Target, a TetR family transcriptional regulator from Marinobacter mobilis (possibly one domain of it): MLIEQANQDLTARIIAEASTDNGLHQRIEEGIRAYFAWGSEMGPVAYGIYREGFDEKSPAWRYRQQTISAVITIIRQQLNVLGFRHVSCLSIETLVGWIESAGATLFRHYPVAADTVEEQRELTTQMVKVMLDVVLEKN

Starting nanobody, numbered sequentially along the chain: DVQLQASGGGSVQAGGSLRLSCVASQNILSFLYMGWYRQVPGSQRERVALIYKNSASYAGSVEGRFTISRDNAKNSIYLQMNNLKPEDSAVYYCRALDEDDYWGQGTQVTVSS

The predicted pose of the binder on its target:
Amino acid sequence: MLIEQANQDLTARIIAEASTDNGLHQRIEEGIRAYFAWGSEMGPVAYGIYREGFDEKSPAWRYRQQTISAVITIIRQQLNVLGFRHVSCLSIETLVGWIESAGATLFRHYPVAADTVEEQRELTTQMVKVMLDVVLEKN
Amino acid sequence: DVQLQASGGGSVQAGGSLRLSCVASQNILSFLYMGWYRQVPGSQRERVALIYKNSASYAGSVEGRFTISRDNAKNSIYLQMNNLKPEDSAVYYCRALDEDDYWGQGTQVTVSS
Repeated sequence: MLIEQANQDLTARIIAEASTDNGLHQRIEEGIRAYFAWGSEMGPVAYGIYREGFDEKSPAWRYRQQTISAVITIIRQQLNVLGFRHVSCLSIETLVGWIESAGATLFRHYPVAADTVEEQRELTTQMVKVMLDVVLEKN
Repeated sequence: DVQLQASGGGSVQAGGSLRLSCVASQNILSFLYMGWYRQVPGSQRERVALIYKNSASYAGSVEGRFTISRDNAKNSIYLQMNNLKPEDSAVYYCRALDEDDYWGQGTQVTVSS
């Protein structure tokens, strides 16, 4: 199924970037890069996949849940190693939601220039790093 | 508890091939992903190959020469290493990850000129 293949490809890219032994901020940056690269390759279809992922009756909903679960697993493992076991799954889900929304906002407007995609990716990365630092300090 | 047993290392001349095996003590479908890493003394461990469901990814230095695969019935993953080079010499470790991080004991690969 096309939606299944697209979601599994996204998850595989995120896992490939996160499986290196880089620092937490680097791993987040590479995960965001993988998501934006995936969106650029999907083009306008990426926004449709995003929208379908919120419909519980759509297969895309289940595949989105699998992707989110995989991302949470990876981040929790990394935070556990770093001693941040107190960070809730809800906080992690919220961060993932911000990244997803930033991508979807861009995907609505495809096709766009490569420089615009890179600017949005850099902004998203900077915002998420700041948000993560707040979450880690508060806990 | 989860145990990973890596084997298949050895000595080979440049251009040769080796096949590494890693057997898990439990159903490997329970892990998010599995992979192969390598380490040269004095360096950080580096990812060589990774398998997630039906997707495989590779370090650029081994792409086209190495192939990761799995056999769910045998709870095993494999690394087929072709056209080996002296810079591939390292201890190779298998890894499995869920919310916990599991590593095998490693197997030595030595490639001579």

The site is mostly helical, comprising target residues between Q8 and S19 and between Q66 and V81, with T20, D21 and R85 in loops. Nanobody L32, Y33, L50 and Y52 gather around target I15, while Y37, R47 and R95 hydrogen-bond to target S19. All structures and binding effects here are predicted, not measured. Each design modifies the incumbent, the leading sequence at that point, and is compared with it.

## Design 1: positions 50 and 95

The nanobody changes L to Q at position 50 (CDR2) and R to L at position 95 (CDR3). L50 rests on target I15, and R95 hydrogen-bonds to the target's S19 backbone. The pair is expected to hurt badly. No reliable pose emerges, and either lost contact could be responsible.

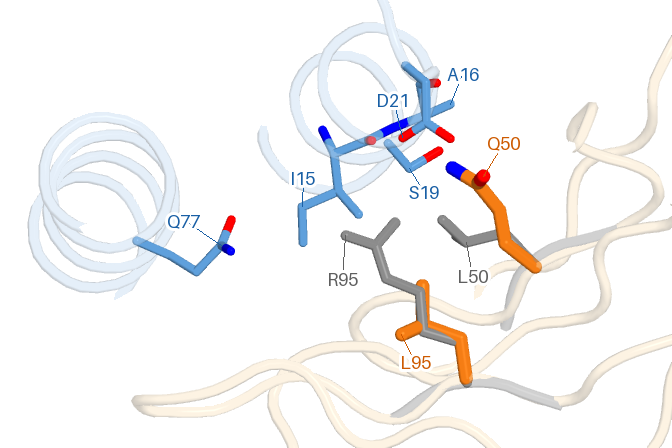
L50Q and R95L overlaid on the earlier pose near target I15 and S19, with old side chains gray, new ones orange and target residues blue. Here and below, any dashes link polar atoms that lie close in one sampled model; the text follows the consensus of the predictions, so the two can differ.

## Design 2: positions 52 and 53

CDR2 takes Y to S at position 52 and K to R at position 53. Y52 covers target T11, A12 and I15; K53 hydrogen-bonds to target Q66. Together they are expected to hurt severely, leaving the placement uncertain. Serine gives up a broad ring, though its share of the damage is unknown.

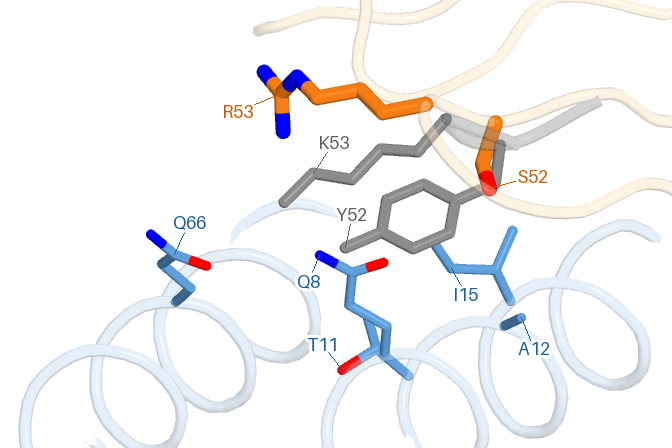
Y52S and K53R overlaid on the earlier pose near target T11, A12, I15 and Q66.

## Design 3: position 52

Y to I at position 52 replaces the same ring over target T11, A12 and I15. This alone is expected to hurt greatly. The pose is unresolved, suggesting that hydrophobicity cannot substitute for tyrosine's reach and flat face.

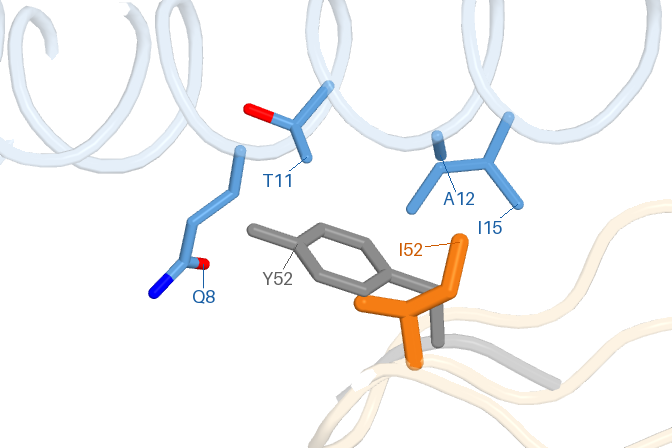
Y52I beside target T11, A12 and I15.

## Design 4: positions 95 and 101

CDR3 receives R to W at position 95 and D to W at position 101. R95 bonds to the target's S19 backbone, and D101 grazes target Q77. Expect this to hurt heavily. Without a dependable pose, added bulk and a lost hydrogen bond are both plausible causes.

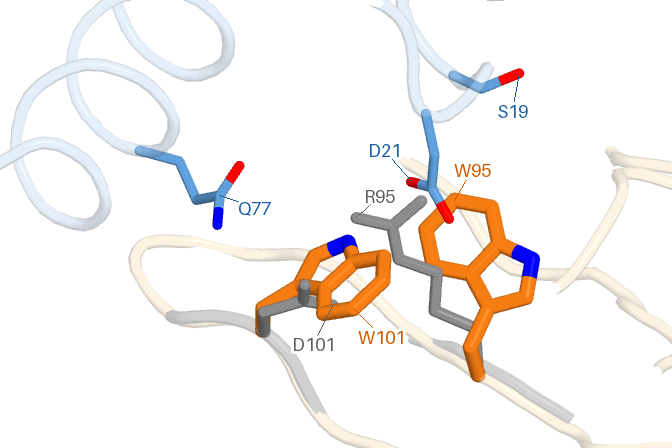
R95W and D101W overlaid on the earlier pose near target S19, D21 and Q77.

## Design 5: position 33

In CDR1, Y to H at position 33 alters a ring lying against target I15 and S19. The substitution is expected to hurt. Its contacts cannot be assigned, but the smaller, more polar histidine may cover I15 less well.

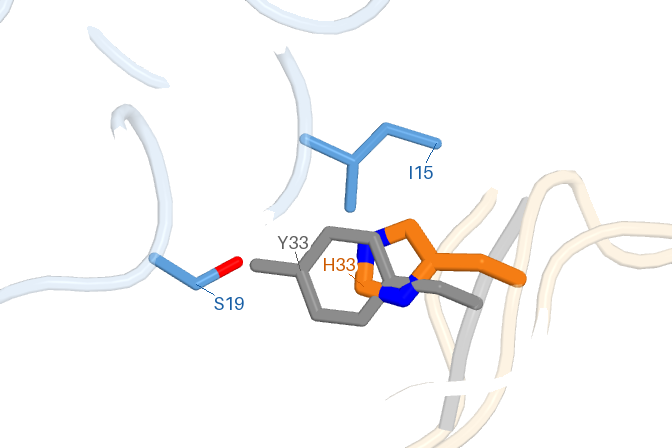
Y33H beside target I15 and S19.

## Design 6: position 32

L to M at position 32 changes the CDR1 residue nestled among target I15, A70, T73 and I74. Methionine is expected to hurt, and the docking becomes doubtful. This largely nonpolar hollow may prefer leucine's particular shape to a longer, flexible chain.

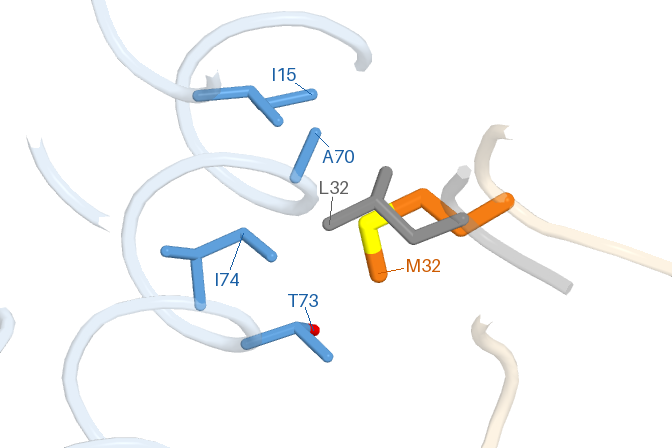
L32M among target I15, A70, T73 and I74.

## Design 7: positions 32 and 33

L to S at position 32 accompanies Y to W at position 33. L32 occupies the target's hollow, and Y33 meets target I15 and S19. The combination is expected to hurt. No clear arrangement results; serine may underfill the hollow, or tryptophan may crowd its edge.

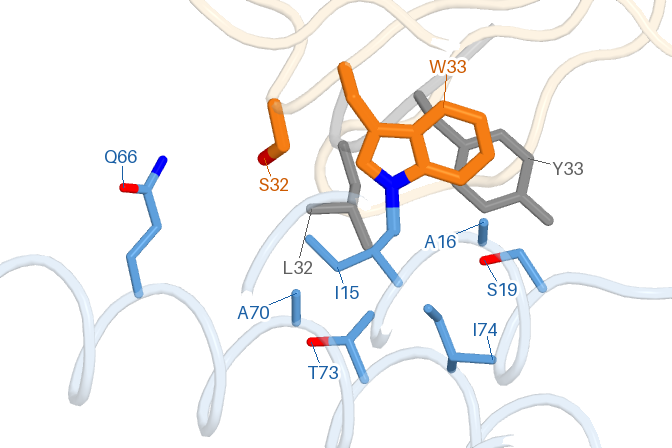
L32S and Y33W near target I15, S19, A70, T73 and I74.

## Design 8: position 50

L to M at position 50 replaces a leucine touching target I15. The change is expected to hurt, with no settled pose. Methionine stays nonpolar, so its extra length or flexibility may be the problem.

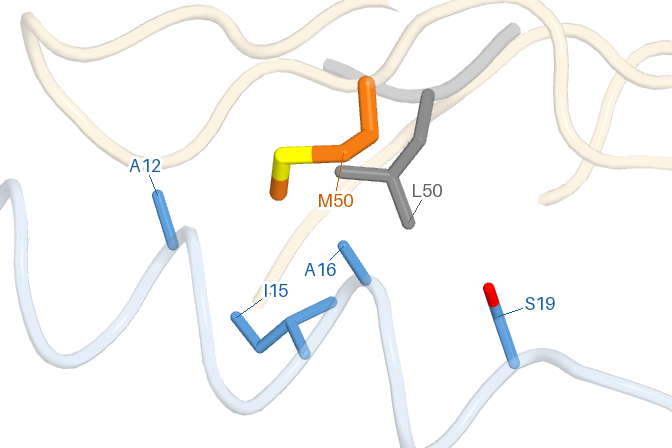
L50M near target I15, A16 and S19.

## Design 9: position 97

L to F at position 97 alters the CDR3 residue leaning on target Q77. Phenylalanine is expected to hurt considerably. The complex cannot be placed reliably, perhaps because the ring needs more room than this helix surface allows.

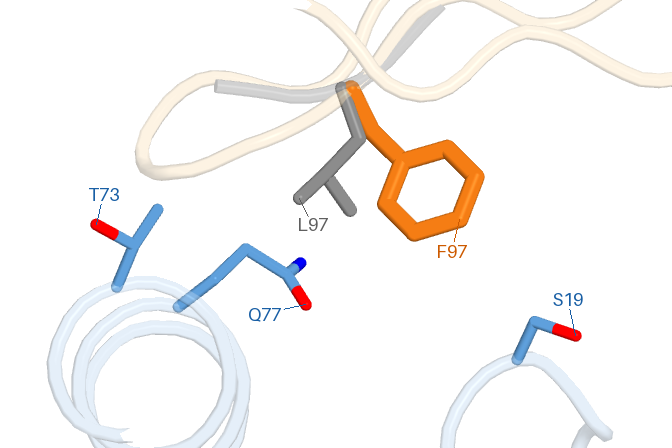
L97F overlaid on the earlier pose near target T73 and Q77.

## Design 10: position 57

S to R at position 57 changes a CDR2 residue that only brushes target A16. Even so, it is expected to hurt sharply. No trustworthy pose appears, and the faint original contact does not explain the result.

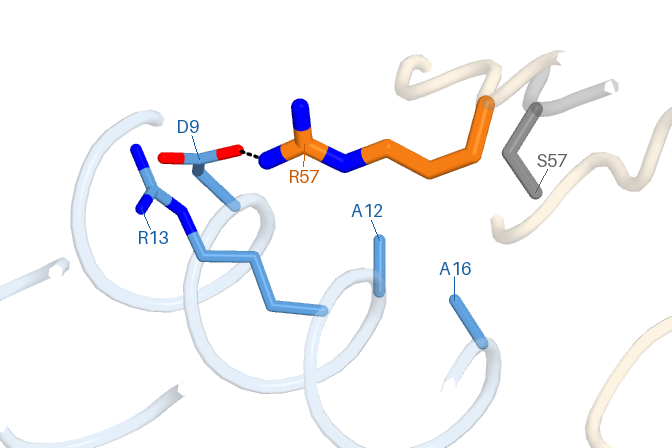
S57R near target D9, A12, R13 and A16.

## Design 11: position 50

L to F at position 50 revisits the leucine against target I15. The ring is expected to hurt. Its placement is uncertain, but as with methionine, a larger side chain may fit poorly here.

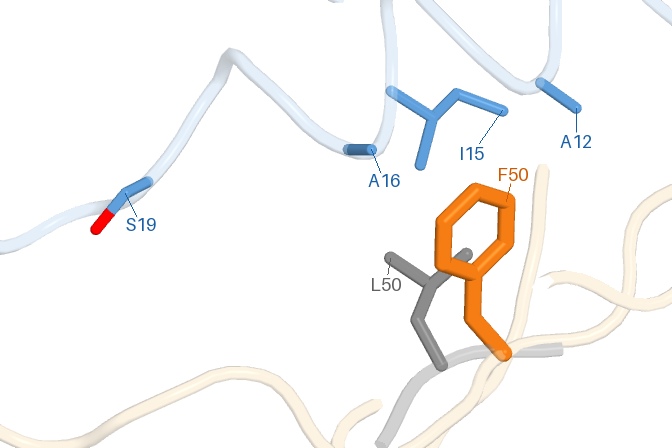
L50F near target I15, A16 and S19.

## Design 12: positions 52 and 55

Y to S at position 52 joins S to W at position 55. Y52 spans target T11, A12 and I15, while S55 skims A12. These are expected to hurt a great deal, and no firm pose forms. A nearby tryptophan apparently cannot replace the tyrosine, and may add trouble of its own.

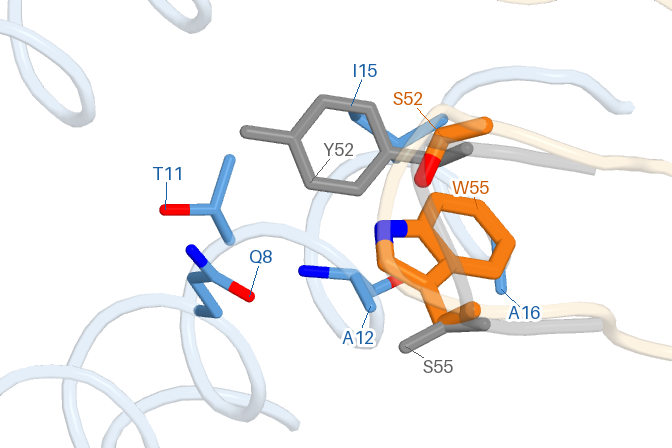
Y52S and S55W overlaid on the earlier pose near target T11, A12 and I15.

## Design 13: position 52

Y to Q at position 52 again exchanges the ring on target T11, A12 and I15. Glutamine is expected to hurt substantially. The binding geometry is undetermined; it keeps hydrogen-bonding ability but probably offers too little nonpolar surface.

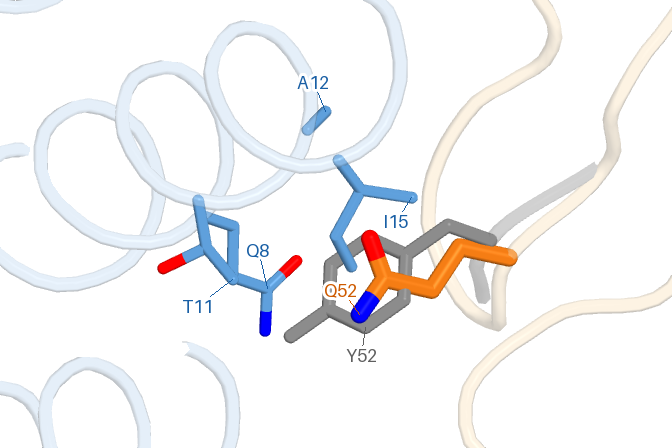
Y52Q overlaid on the earlier pose near target T11, A12 and I15.

## Design 14: positions 32 and 52

L to I at position 32 comes with Y to R at position 52. Both old residues touch target I15, with L32 also reaching A70, T73 and I74, and Y52 reaching T11 and A12. The pair is expected to hurt markedly and yields no credible pose. Losing tyrosine could suffice, so isoleucine cannot be judged separately.

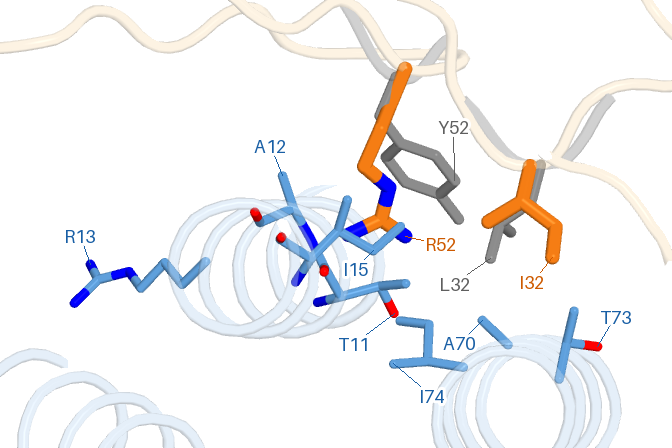
L32I and Y52R overlaid on the earlier pose near target A12, I15, T73 and I74.

## Design 15: positions 33 and 99

Y to Q at position 33 is paired with E to Y at position 99. Y33 contacts target I15 and S19; E99, in CDR3, lightly touches target T73, R76, Q77 and N80. This is expected to hurt strongly, with the pose in doubt. Either the missing ring or the missing negative charge near R76 might matter. The starting sequence remains the incumbent.

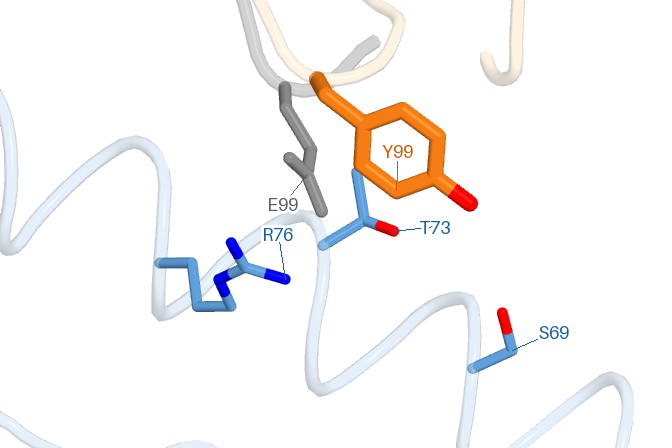
E99Y overlaid on the earlier pose near target S69, T73 and R76.

## Design 16: position 97

L to V at position 97 changes the side chain resting on target Q77. Valine is expected to help, and this design becomes the incumbent. V97 keeps the Q77 contact and nanobody D101 now sits against target V81, although K53 loses its hydrogen bond to target Q66. Given the phenylalanine result, a smaller residue probably lets CDR3 settle closer to the helix.

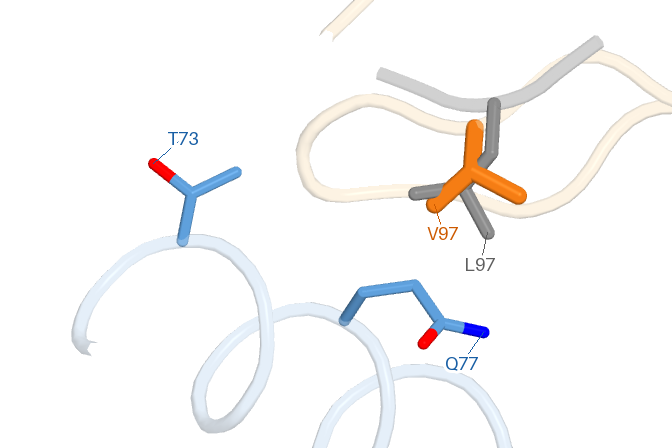
L97V beside target T73 and Q77.

## Design 17: positions 30 and 50

With V97 retained, the nanobody takes S to D at position 30 (CDR1) and L to I at position 50. S30 has no persistent target contact, and L50 touches target I15. The pair is expected to help greatly, and both substitutions are kept. D30 likewise makes no lasting contact, while I50 now lies against target S19. Isoleucine's compact, branched shape may fit where methionine and phenylalanine do not, but an indirect contribution from D30 cannot be excluded.

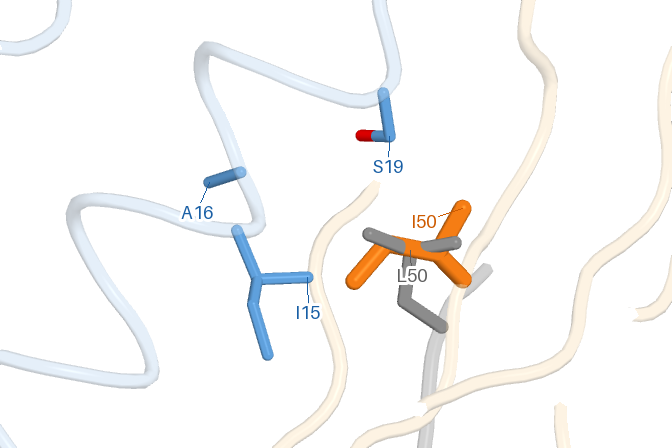
L50I near target I15, A16 and S19.

## The final design

Design 17 is the best overall, carrying D30, I50 and V97: DVQLQASGGGSVQAGGSLRLSCVASQNILDFLYMGWYRQVPGSQRERVAIIYKNSASYAGSVEGRFTISRDNAKNSIYLQMNNLKPEDSAVYYCRAVDEDDYWGQGTQVTVSS

It is predicted to bind far better than the start, with a confidently modelled interface. In its CDR3, E99 lies against target R76 and makes a backbone hydrogen bond to N80, and D100 forms a salt bridge with target R85. The starting hydrogen bonds from K53 and R95 are no longer seen.

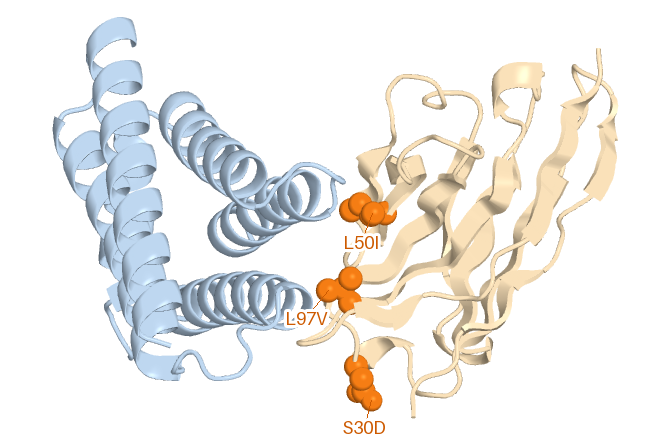
The final complex, with the target pale blue, the nanobody pale orange and side chains that differ from the start as orange spheres.

## What this target wants

The predictions favor close-fitting cover around target I15: leucine at nanobody position 32 in the hollow with A70, T73 and I74, and tyrosines at 33 and 52. Every design replacing Y52 is expected to hurt greatly. Framework Y37 and R47 supply hydrogen bonds to target S19, and R47 also to the A16 backbone, though neither was varied.

Compact, branched side chains are favored at the other nonpolar contacts: valine at 97 against target Q77, and isoleucine at 50 against S19, the latter tested only alongside D30. Acidic CDR3 residues appear to suit target R76 and R85.

The predictions argue against methionine at 32 or 50, phenylalanine at 50 or 97, histidine at 33 and arginine at 57. At this site, matching shape appears to matter more than adding bulk.